The target is a DUF1320 domain-containing protein from *Mucilaginibacter*, and the sequence shown may be one domain of it. The binder is a small helical protein of 73 residues. Each chain is numbered from its first residue.

Target sequence: MAFISKDDLTSLMYEEDMDAITEGKDEEITGDTGAIAIGITEAKGYLNRFDTAVLFAREENERDPLLVETCKSLALYYLTKKCAPNQNVKDIRAAANDARIWLAKVQSGKLTPIGWPLKAAPEANTFFHVSSYPKRKNNI

Starting binder sequence: SRKELKRFIKHNMEQLRASAGLSDEDMEKIRKILEKEANKVLEDGNEHEINRVSYKIARFVMRVMIELDDKNQ

Predicted complex (target, then binder):
Amino acid sequence: MAFISKDDLTSLMYEEDMDAITEGKDEEITGDTGAIAIGITEAKGYLNRFDTAVLFAREENERDPLLVETCKSLALYYLTKKCAPNQNVKDIRAAANDARIWLAKVQSGKLTPIGWPLKAAPEANTFFHVSSYPKRKNNI
Amino acid sequence: SRKELKRFIKHNMEQLRASAGLSDEDMEKIRKILEKEANKVLEDGNEHEINRVSYKIARFVMRVMIELDDKNQ
């Protein structure tokens, strides 16, 4: 059961257009190595400090809306990259770029989404670090 | 549905406030913009049109978060 569905993707691309570029092969979208799976995998790669098992197991209205939209943007990027590489899909590529920038800021802690479960630590107080490694710094 | 879209807007605005540090006045201006766009679709929009507006709203919020973080450099 994937975090997002083919129907979720219709916000950016009509189903008929998706069917045309995949030649009706839904596995390009929903298969184990399809665009949705690749997009979710990329998003998870930014989110190591979170409990992604819990975060991505949420369904329907329990899903974080910004995470849903970032995963949709990445999924459509990979779908068009594989199945429609010569088409002008400028908006899809721009959305994927925004998603990646946003995810990178979440990864670094510059942006902290509300209500995202952190990874379960063995004991929270032993894993708390404000500044882990003082590196030699010339300037900040 | 209109109720779900209002909840969606509320969640996005909460994420924006937590991340961006905008004033109450700026947050209200943004809320009014988002609600204006949403209301045009909710009265006579089909499901695809509503989903598209939701996507646009989320992207707009992400862009604001990105730009405000960049300015806080």

Every structure here is a computer prediction, and every verdict on binding comes from scoring the interfaces in those predictions, not from an experiment.

In the starting model, the binder laid helix 1 and helix 3 against the target. On helix 1, F8 and H11 rested on the target's P65, N12 on L66, and A18 on I114. Q15 hydrogen-bonded to D64 and, through its side chain, to the backbone of I114, while also touching L66 and P113.

Helix 3 covered a longer stretch. H48 met T10, Y55 lay against L12 and E69, and A58 also touched E69. Further along, V61, M62, M65 and I66 formed an apolar strip over target residues that included L66, W102 and I101. Charged pairs flanked the strip: the binder's R59 and R63 with the target's D98, and the binder's D69 and D70 with the target's K105.

### Mutant 1: A to L at position 58

This single swap on helix 3 was predicted to weaken binding, so the starting design remained the best design so far. A58 had been a small contact against the target's E69. The mutant's placement was too uncertain to show what L58 touched. Leucine is much bulkier than alanine, so it may have fitted poorly in this setting.

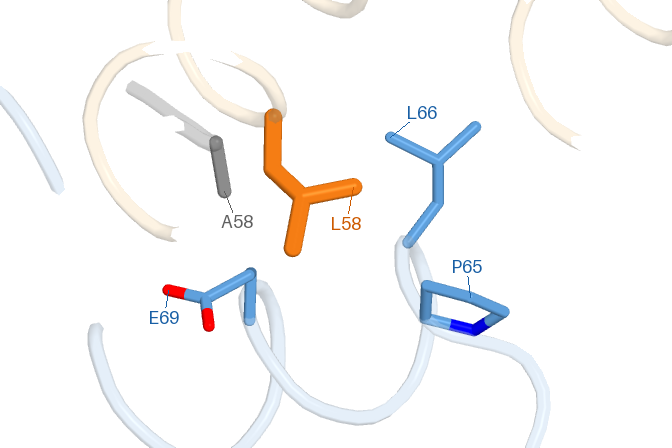
Close-up of A to L at position 58, with the old side chain in gray, the new one in orange and the target's P65, L66 and E69 in blue. The close-ups each come from a single predicted structure, whose polar contacts are dashed; the text counts only contacts that most of the models share.

### Mutant 2: swaps at positions 18, 42, 54 and 69

The swaps were A to Y at 18, L to G at 42, S to R at 54 and D to A at 69. Together they left computed binding about level, and the starting design was kept. Y18 still rested on the target's I114, and position 42 had no steady contact before or after. R54 formed a new salt bridge with the target's E69, whereas A69 lost the one with K105 but touched K110 and L111. One charge pair gained and another lost may have roughly balanced, though the swaps were not separated.

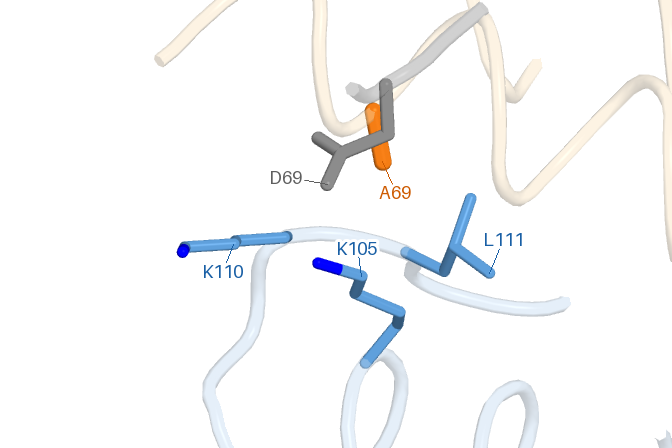
Close-up of D to A at position 69, with the target's K105, K110 and L111.

### Mutant 3: swaps at positions 15, 55, 65 and 70

Here Q became Y at 15, Y became R at 55, M became I at 65 and D became Q at 70. The calculation disfavored the combination by a large margin, so the starting design stood. The old side chains had supplied Q15's hydrogen bonds, Y55's packing on L12 and E69, M65's contacts with L66, W102 and L111, and D70's salt bridge with K105. No dependable new contacts could be read. Neutral glutamine cannot replace aspartate's charge, which may be part of the loss, but no single swap can be blamed.

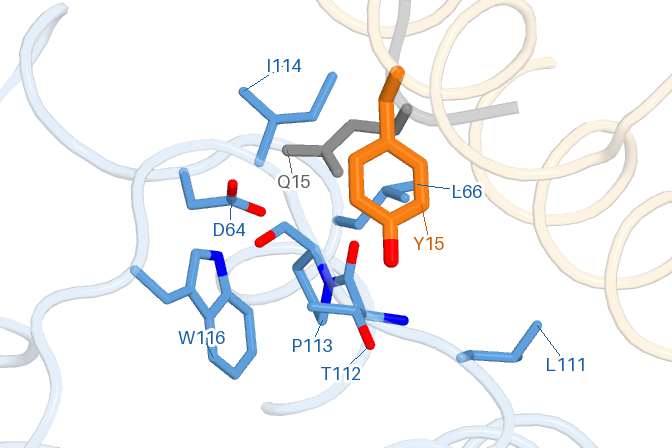
Close-up of Q to Y at position 15, laid onto the earlier design's pose, with the target's D64, L66, L111, T112, P113, I114 and W116.

### Mutant 4: I to L at position 66

This swap near the end of helix 3 was predicted to destabilize the complex, and the starting design was retained. I66 had nestled against the target's I101, W102 and K105. Leucine is equally apolar and the same size but branches differently, so side-chain shape may matter here. The model was not sure enough of the mutant's position to test that idea.

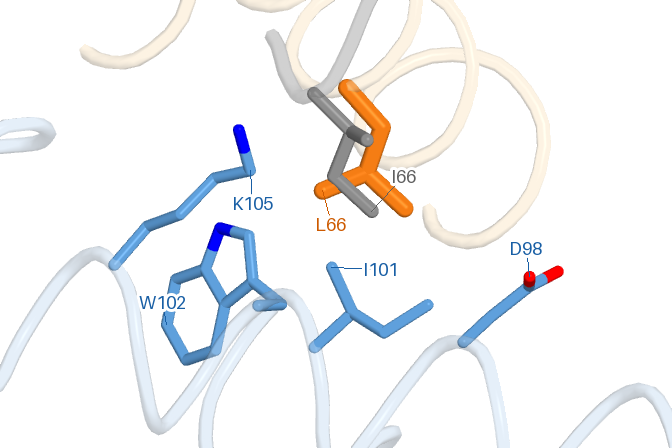
Close-up of I to L at position 66, with the target's D98, I101, W102 and K105.

### Mutant 5: swaps at positions 14, 19, 55 and 63

The set was E to P at 14, S to G at 19, Y to R at 55 and R to Q at 63. Computed binding fell sharply, and the starting design was not replaced. E14 and S19 had made only slight contact with the target, while Y55 lay on L12 and E69 and R63 paired with D98. Proline disrupts helices, so placing it within helix 1 could have disturbed the binder itself. The uncertain model cannot separate that from the other changes.

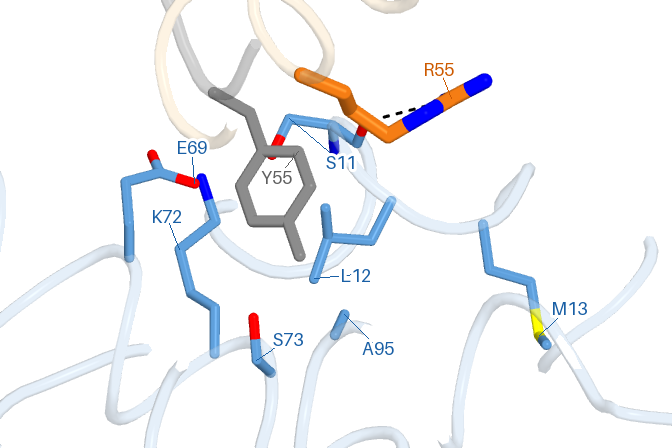
Close-up of Y to R at position 55, with the target's S11, L12, M13, E69, K72, S73 and A95.

### Mutant 6: swaps at positions 7, 18, 59 and 70

With R to L at 7, A to T at 18, R to Q at 59 and D to N at 70, the mutant was predicted to bind more weakly. The starting design therefore carried on. R59 had bridged to the target's D98 and D70 to its K105; R7 had only grazed N61, and A18 had touched I114. Glutamine and asparagine are uncharged and cannot form those salt bridges, a plausible contributor to the drop. The new interface itself was unresolved.

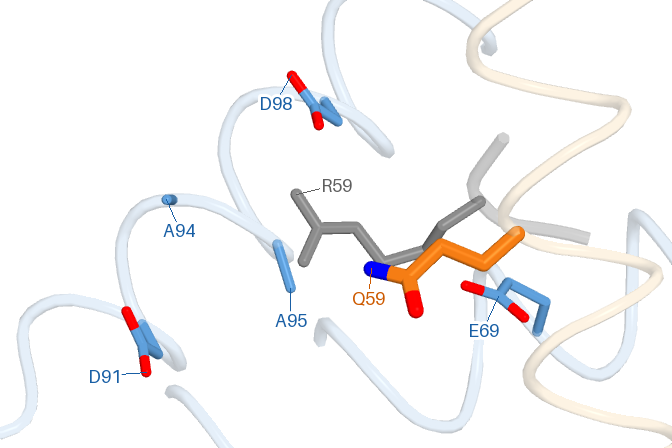
Close-up of R to Q at position 59, with the target's E69, D91, A94, A95 and D98.

### Mutant 7: swaps at positions 11, 18, 58 and 69

H became Y at 11, A became Y at 18, A became N at 58 and D became E at 69. This combination was predicted to bind more tightly, and it became the best design so far. Y11 reached D64 with a hydrogen bond and packed on D64, P65 and L66, where H11 had met only P65. N58 added L66 to the old contact with E69. The binder's E69 kept the salt bridge with K105 and added L111. Tyrosine's large aromatic ring and polar hydroxyl suit such a mixed patch, but the credit belongs to the group.

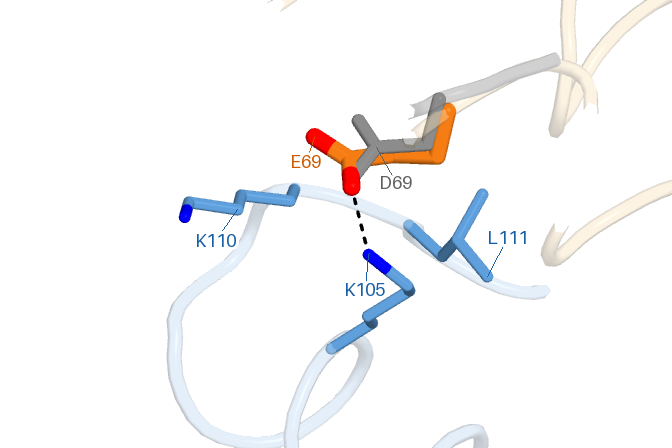
Close-up of D to E at position 69, with the target's K105, K110 and L111.

### Mutant 8: S to A at position 19

This lone swap on helix 1 raised computed binding by a large step, and the mutant became the best design so far. S19 had used its side chain to hydrogen-bond to the backbone of the target's T112. A19 gave that up for light contact with residues from K110 to I114, while Y11 gained a hydrogen bond to the backbone of L66. The contacts do not fully explain so large a gain. Perhaps a small apolar side chain sits more easily here than a polar one.

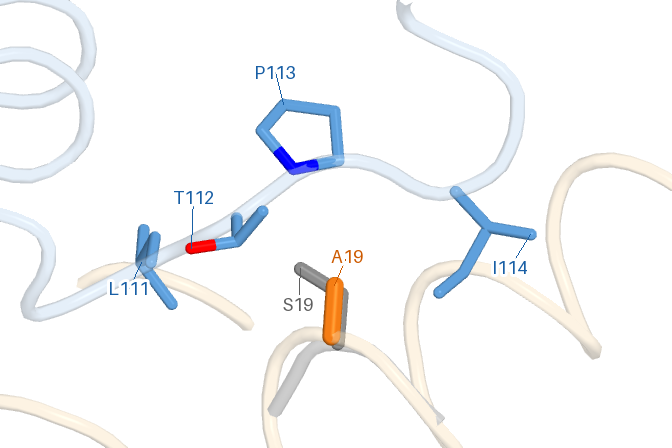
Close-up of S to A at position 19, with the target's L111, T112, P113 and I114.

### Mutant 9: swaps at positions 20, 55, 58 and 65

A to F at 20, Y to W at 55, N to D at 58 and M to L at 65 made a mutant that was strongly disfavored by the calculation. The best design so far was unchanged. Y55 had covered L12 and E69, N58 had touched L66 and E69, and M65 had rested on W102; A20 had only brushed L111. Aspartate at 58 would put a negative charge near the target's negative E69, one possible problem among several. The model did not settle on a trustworthy arrangement.

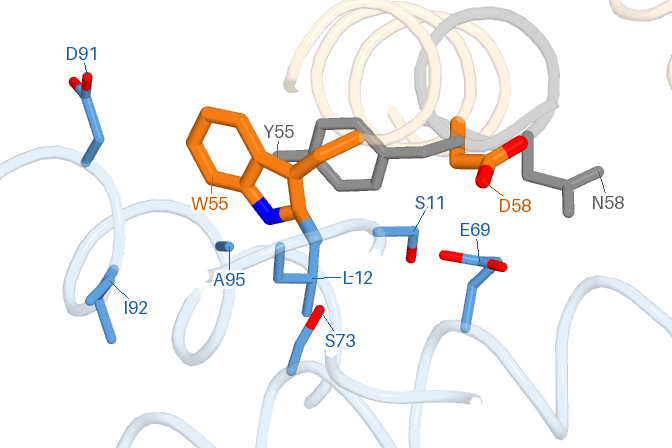
Close-up of Y to W at position 55 and N to D at position 58, with the target's S11, L12, E69, S73, D91, I92 and A95.

### Mutant 10: swaps at positions 11 and 58

Y went back to H at 11, and N became L at 58. The pair was predicted to weaken binding greatly, so neither swap was carried forward. H11 kept only the contact with P65, losing Y11's contacts with D64 and L66. L58 gained P65 alongside L66 and E69, yet Y55 no longer touched E69. The smaller histidine's reduced reach is a likely factor, although this mutant alone does not isolate it.

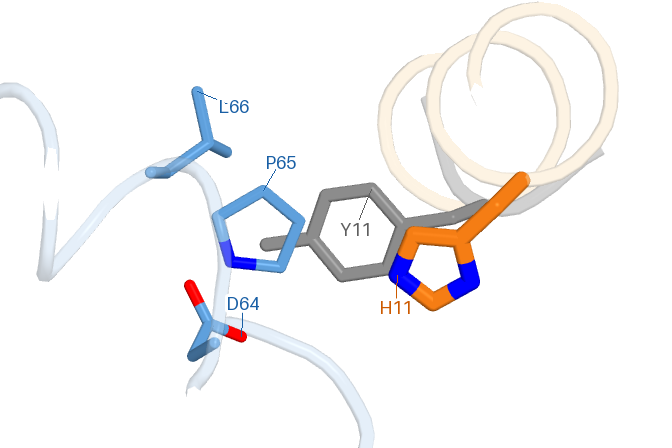
Close-up of Y to H at position 11, with the target's D64, P65 and L66.

### Mutant 11: swaps at positions 52, 62, 65 and 69

R became Q at 52, M became F at 62, M became I at 65 and E became R at 69. Computed binding went down markedly, and the best design so far held its place. The whole binder shifted in the model: F62 touched more of the target, but I65 exchanged W102 for L66, and Y11 lost its contacts with D64. R69 also lost the salt bridge with K105. Two positive charges repel, which could have contributed, but the shift blurs the role of each swap.

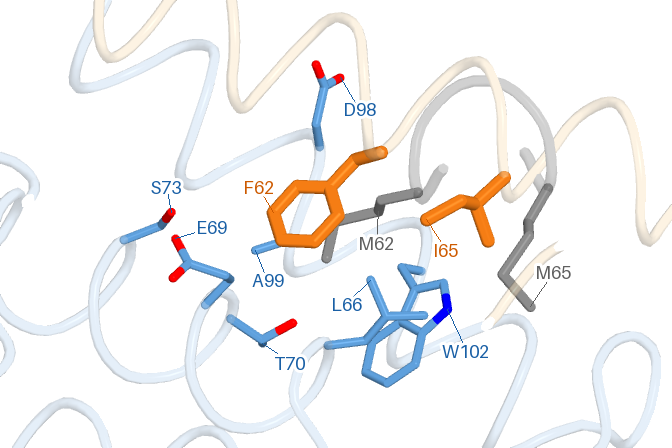
Close-up of M to F at position 62 and M to I at position 65, with the target's L66, E69, T70, S73, D98, A99 and W102.

### Mutant 12: swaps at positions 8 and 58

F became E at 8, and N became L at 58. The mutant was predicted to bind more tightly and became the best design so far. E8 still touched P65, while L58 spread over P65, L66 and E69. Nearby, E4 reached N61 and M62 reached L66. Leucine's larger apolar surface may suit P65 and L66, but the same residue at 58 was disfavored in the original design. Its value seems to depend on its neighbors, and the effect of E8 was not isolated.

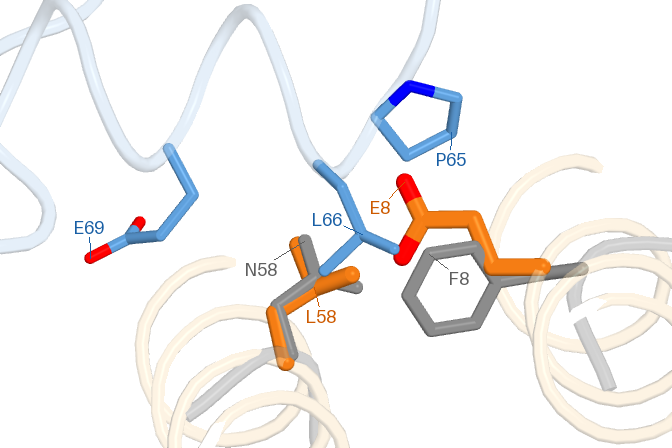
Close-up of N to L at position 58 and F to E at position 8, with the target's P65, L66 and E69.

### Mutant 13: swaps at positions 12 and 55

N to L at 12 and Y to H at 55 left predicted binding essentially unchanged, and the best design so far was kept. L12 gained contact with the target's L66. H55 stayed on the target's L12 and hydrogen-bonded to E69. In exchange, E8 lost P65, M62 lost L66, and Y11 lost its hydrogen bond to the backbone of L66. Histidine is both aromatic and polar, which may be why it could stand in for tyrosine here.

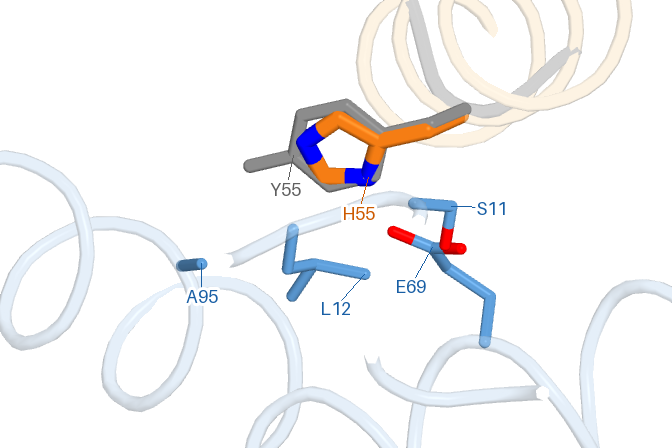
Close-up of Y to H at position 55, with the target's S11, L12, E69 and A95.

### Mutant 14: R to M at position 52

This swap made no real difference to computed binding, and R52 stayed in the best design so far. R52's side chain had hydrogen-bonded to the backbone of the target's S11; M52 packed on S11 instead. Methionine's long, flexible side chain may have made up for the lost polar contact.

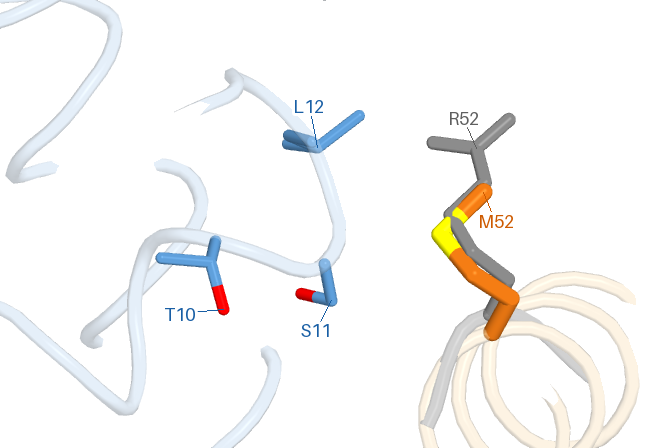
Close-up of R to M at position 52, with the target's T10, S11 and L12.

### Mutant 15: swaps at positions 55 and 69

Y became Q at 55, and E became K at 69. The mutant was predicted to bind more weakly, leaving the best design so far in place. Q55 kept L12 and gained a hydrogen bond to S11, but lost its packing on the target's E69. K69 touched K110 and L111 without the former salt bridge to K105, and R59 switched its salt bridge from D98 to the target's E69. Lysine facing lysine is an unfavorable charge match, a likely part of the loss.

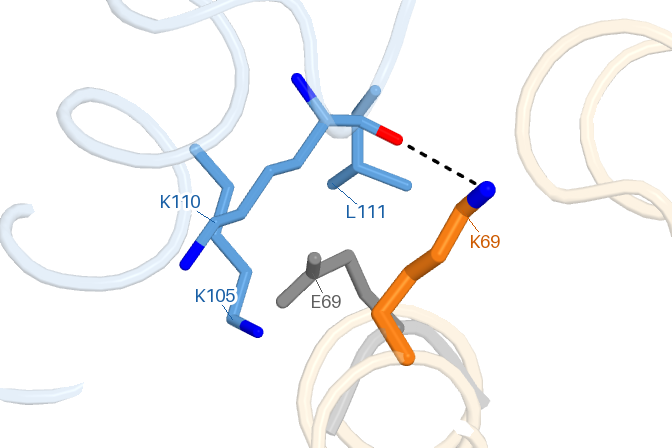
Close-up of E to K at position 69, with the target's K105, K110 and L111.

### Mutant 16: Y to L at position 11

This single swap was predicted to destabilize the complex severely, so Y11 was retained. Y11 had packed on D64, P65 and L66, with hydrogen bonds to D64 and to the backbone of L66. L11 held no steady contact with the target. Leucine has neither an aromatic ring nor a hydroxyl, so it could replace neither part of tyrosine's role.

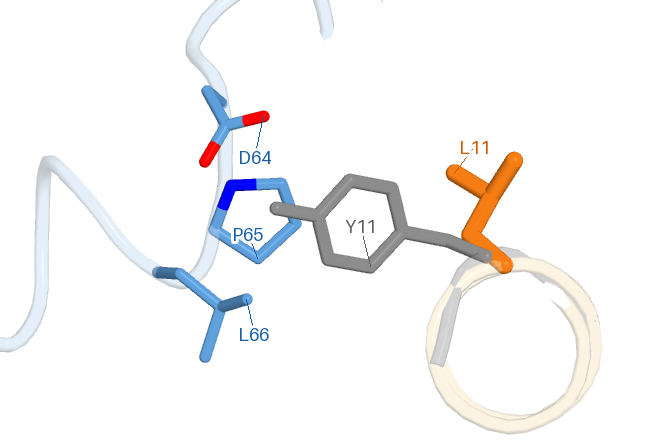
Close-up of Y to L at position 11, with the target's D64, P65 and L66.

### Mutant 17: M to L at position 65

Changed on its own, this position gave a large drop in predicted binding, and the best design so far kept M65. M65 had packed on W102, while L65 made only faint contact with L66, W102 and L111. Across the interface, Q15 lost L66 and P113, and Y11 lost its hydrogen bond to the backbone of L66. Leucine is shorter and less flexible than methionine, so it may not fill this spot as well.

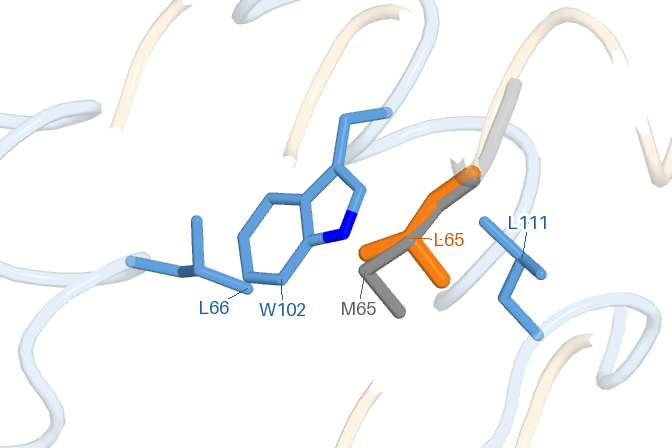
Close-up of M to L at position 65, with the target's L66, W102 and L111.

### Mutant 18: swaps at positions 51 and 58

N to E at 51 and L to A at 58 gave a mutant disfavored by the calculation, and the best design so far was not displaced. E51 settled on S11, but A58 kept only E69, losing P65 and L66. M62 also let go of L66 and D98. Alanine's small side chain offers less apolar surface, a reasonable explanation for some of the loss, though E51 arrived with it.

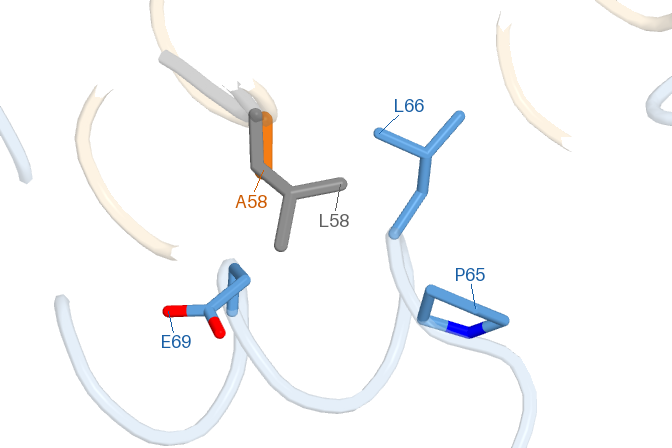
Close-up of L to A at position 58, with the target's P65, L66 and E69.

### Mutant 19: swaps at positions 4, 14, 19 and 58

The swaps were E to L at 4, E to H at 14, A to D at 19 and L to I at 58. Together they were predicted to weaken binding greatly, so the best design so far again stood. I58 touched the same residues as L58, and H14 gained I114. D19 hydrogen-bonded to the backbone of T112, but L4 barely met N61 and Y11 lost the backbone of L66. A charged aspartate in place of small, apolar alanine may have been costly, but the contacts do not single it out.

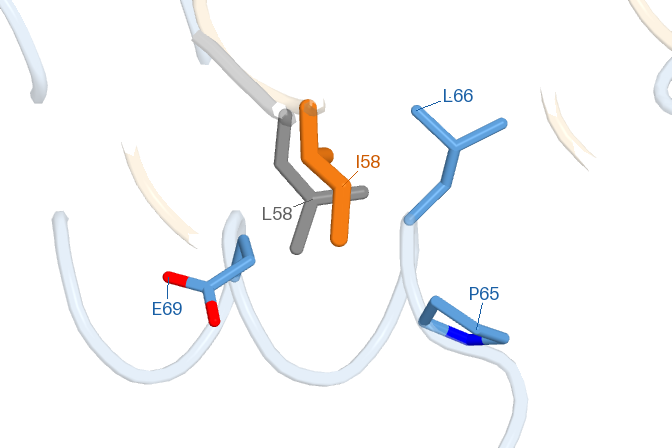
Close-up of L to I at position 58, with the target's P65, L66 and E69.

### The best design overall

The best design overall was the one from mutant 12, predicted to bind far more tightly than the starting design. It differs from the start by E8, Y11, Y18, A19, L58 and E69.

Final binder sequence: SRKELKREIKYNMEQLRYAAGLSDEDMEKIRKILEKEANKVLEDGNEHEINRVSYKILRFVMRVMIELEDKNQ

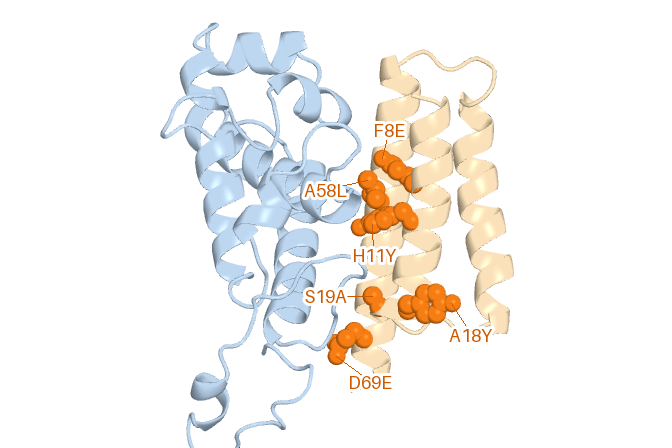
The whole final complex, with the target in pale blue, the binder in pale orange and the side chains that differ from the start as orange spheres.

### What this target wants from a binder

The predictions favor a helix 1 that places tyrosine at position 11, beside the target's D64, P65 and L66. Leucine there was costly on its own, and histidine fared badly in a pair. Position 19, near T112 and I114, favors small, apolar alanine: it beat serine clearly, even though serine made a hydrogen bond. Glycine and aspartate appeared there only in losing groups.

On helix 3, M65 against W102 and I66 against I101, W102 and K105 look sensitive to shape, since leucine was disfavored at each when tried alone. Position 58 depends on context. Leucine was disfavored in the original design but belonged to a favored pair later, when it covered P65 and L66.

Position 55 seems to want a side chain that can lie on the target's L12 and engage E69. Tyrosine served throughout, and histidine was tolerated alongside another swap, while arginine, tryptophan and glutamine appeared only in losing groups. Position 52 is more forgiving: arginine and methionine were predicted to be nearly equal.

Charge should complement the target. Acidic residues at 69 and 70 suit K105, and basic residues at 59 and 63 suit D98. Lysine or arginine at 69 came only with losses, as did neutral replacements at 59, 63 and 70, but always alongside other swaps. The charge at 69 is not strictly essential, since alanine there was part of a group that held level.

The predictions therefore advise keeping Y11, A19, M65 and I66, matching charges around K105 and D98, and avoiding proline within helix 1. They also caution against judging a swap by its contacts alone: some mutants gained contacts and were still predicted to bind more weakly.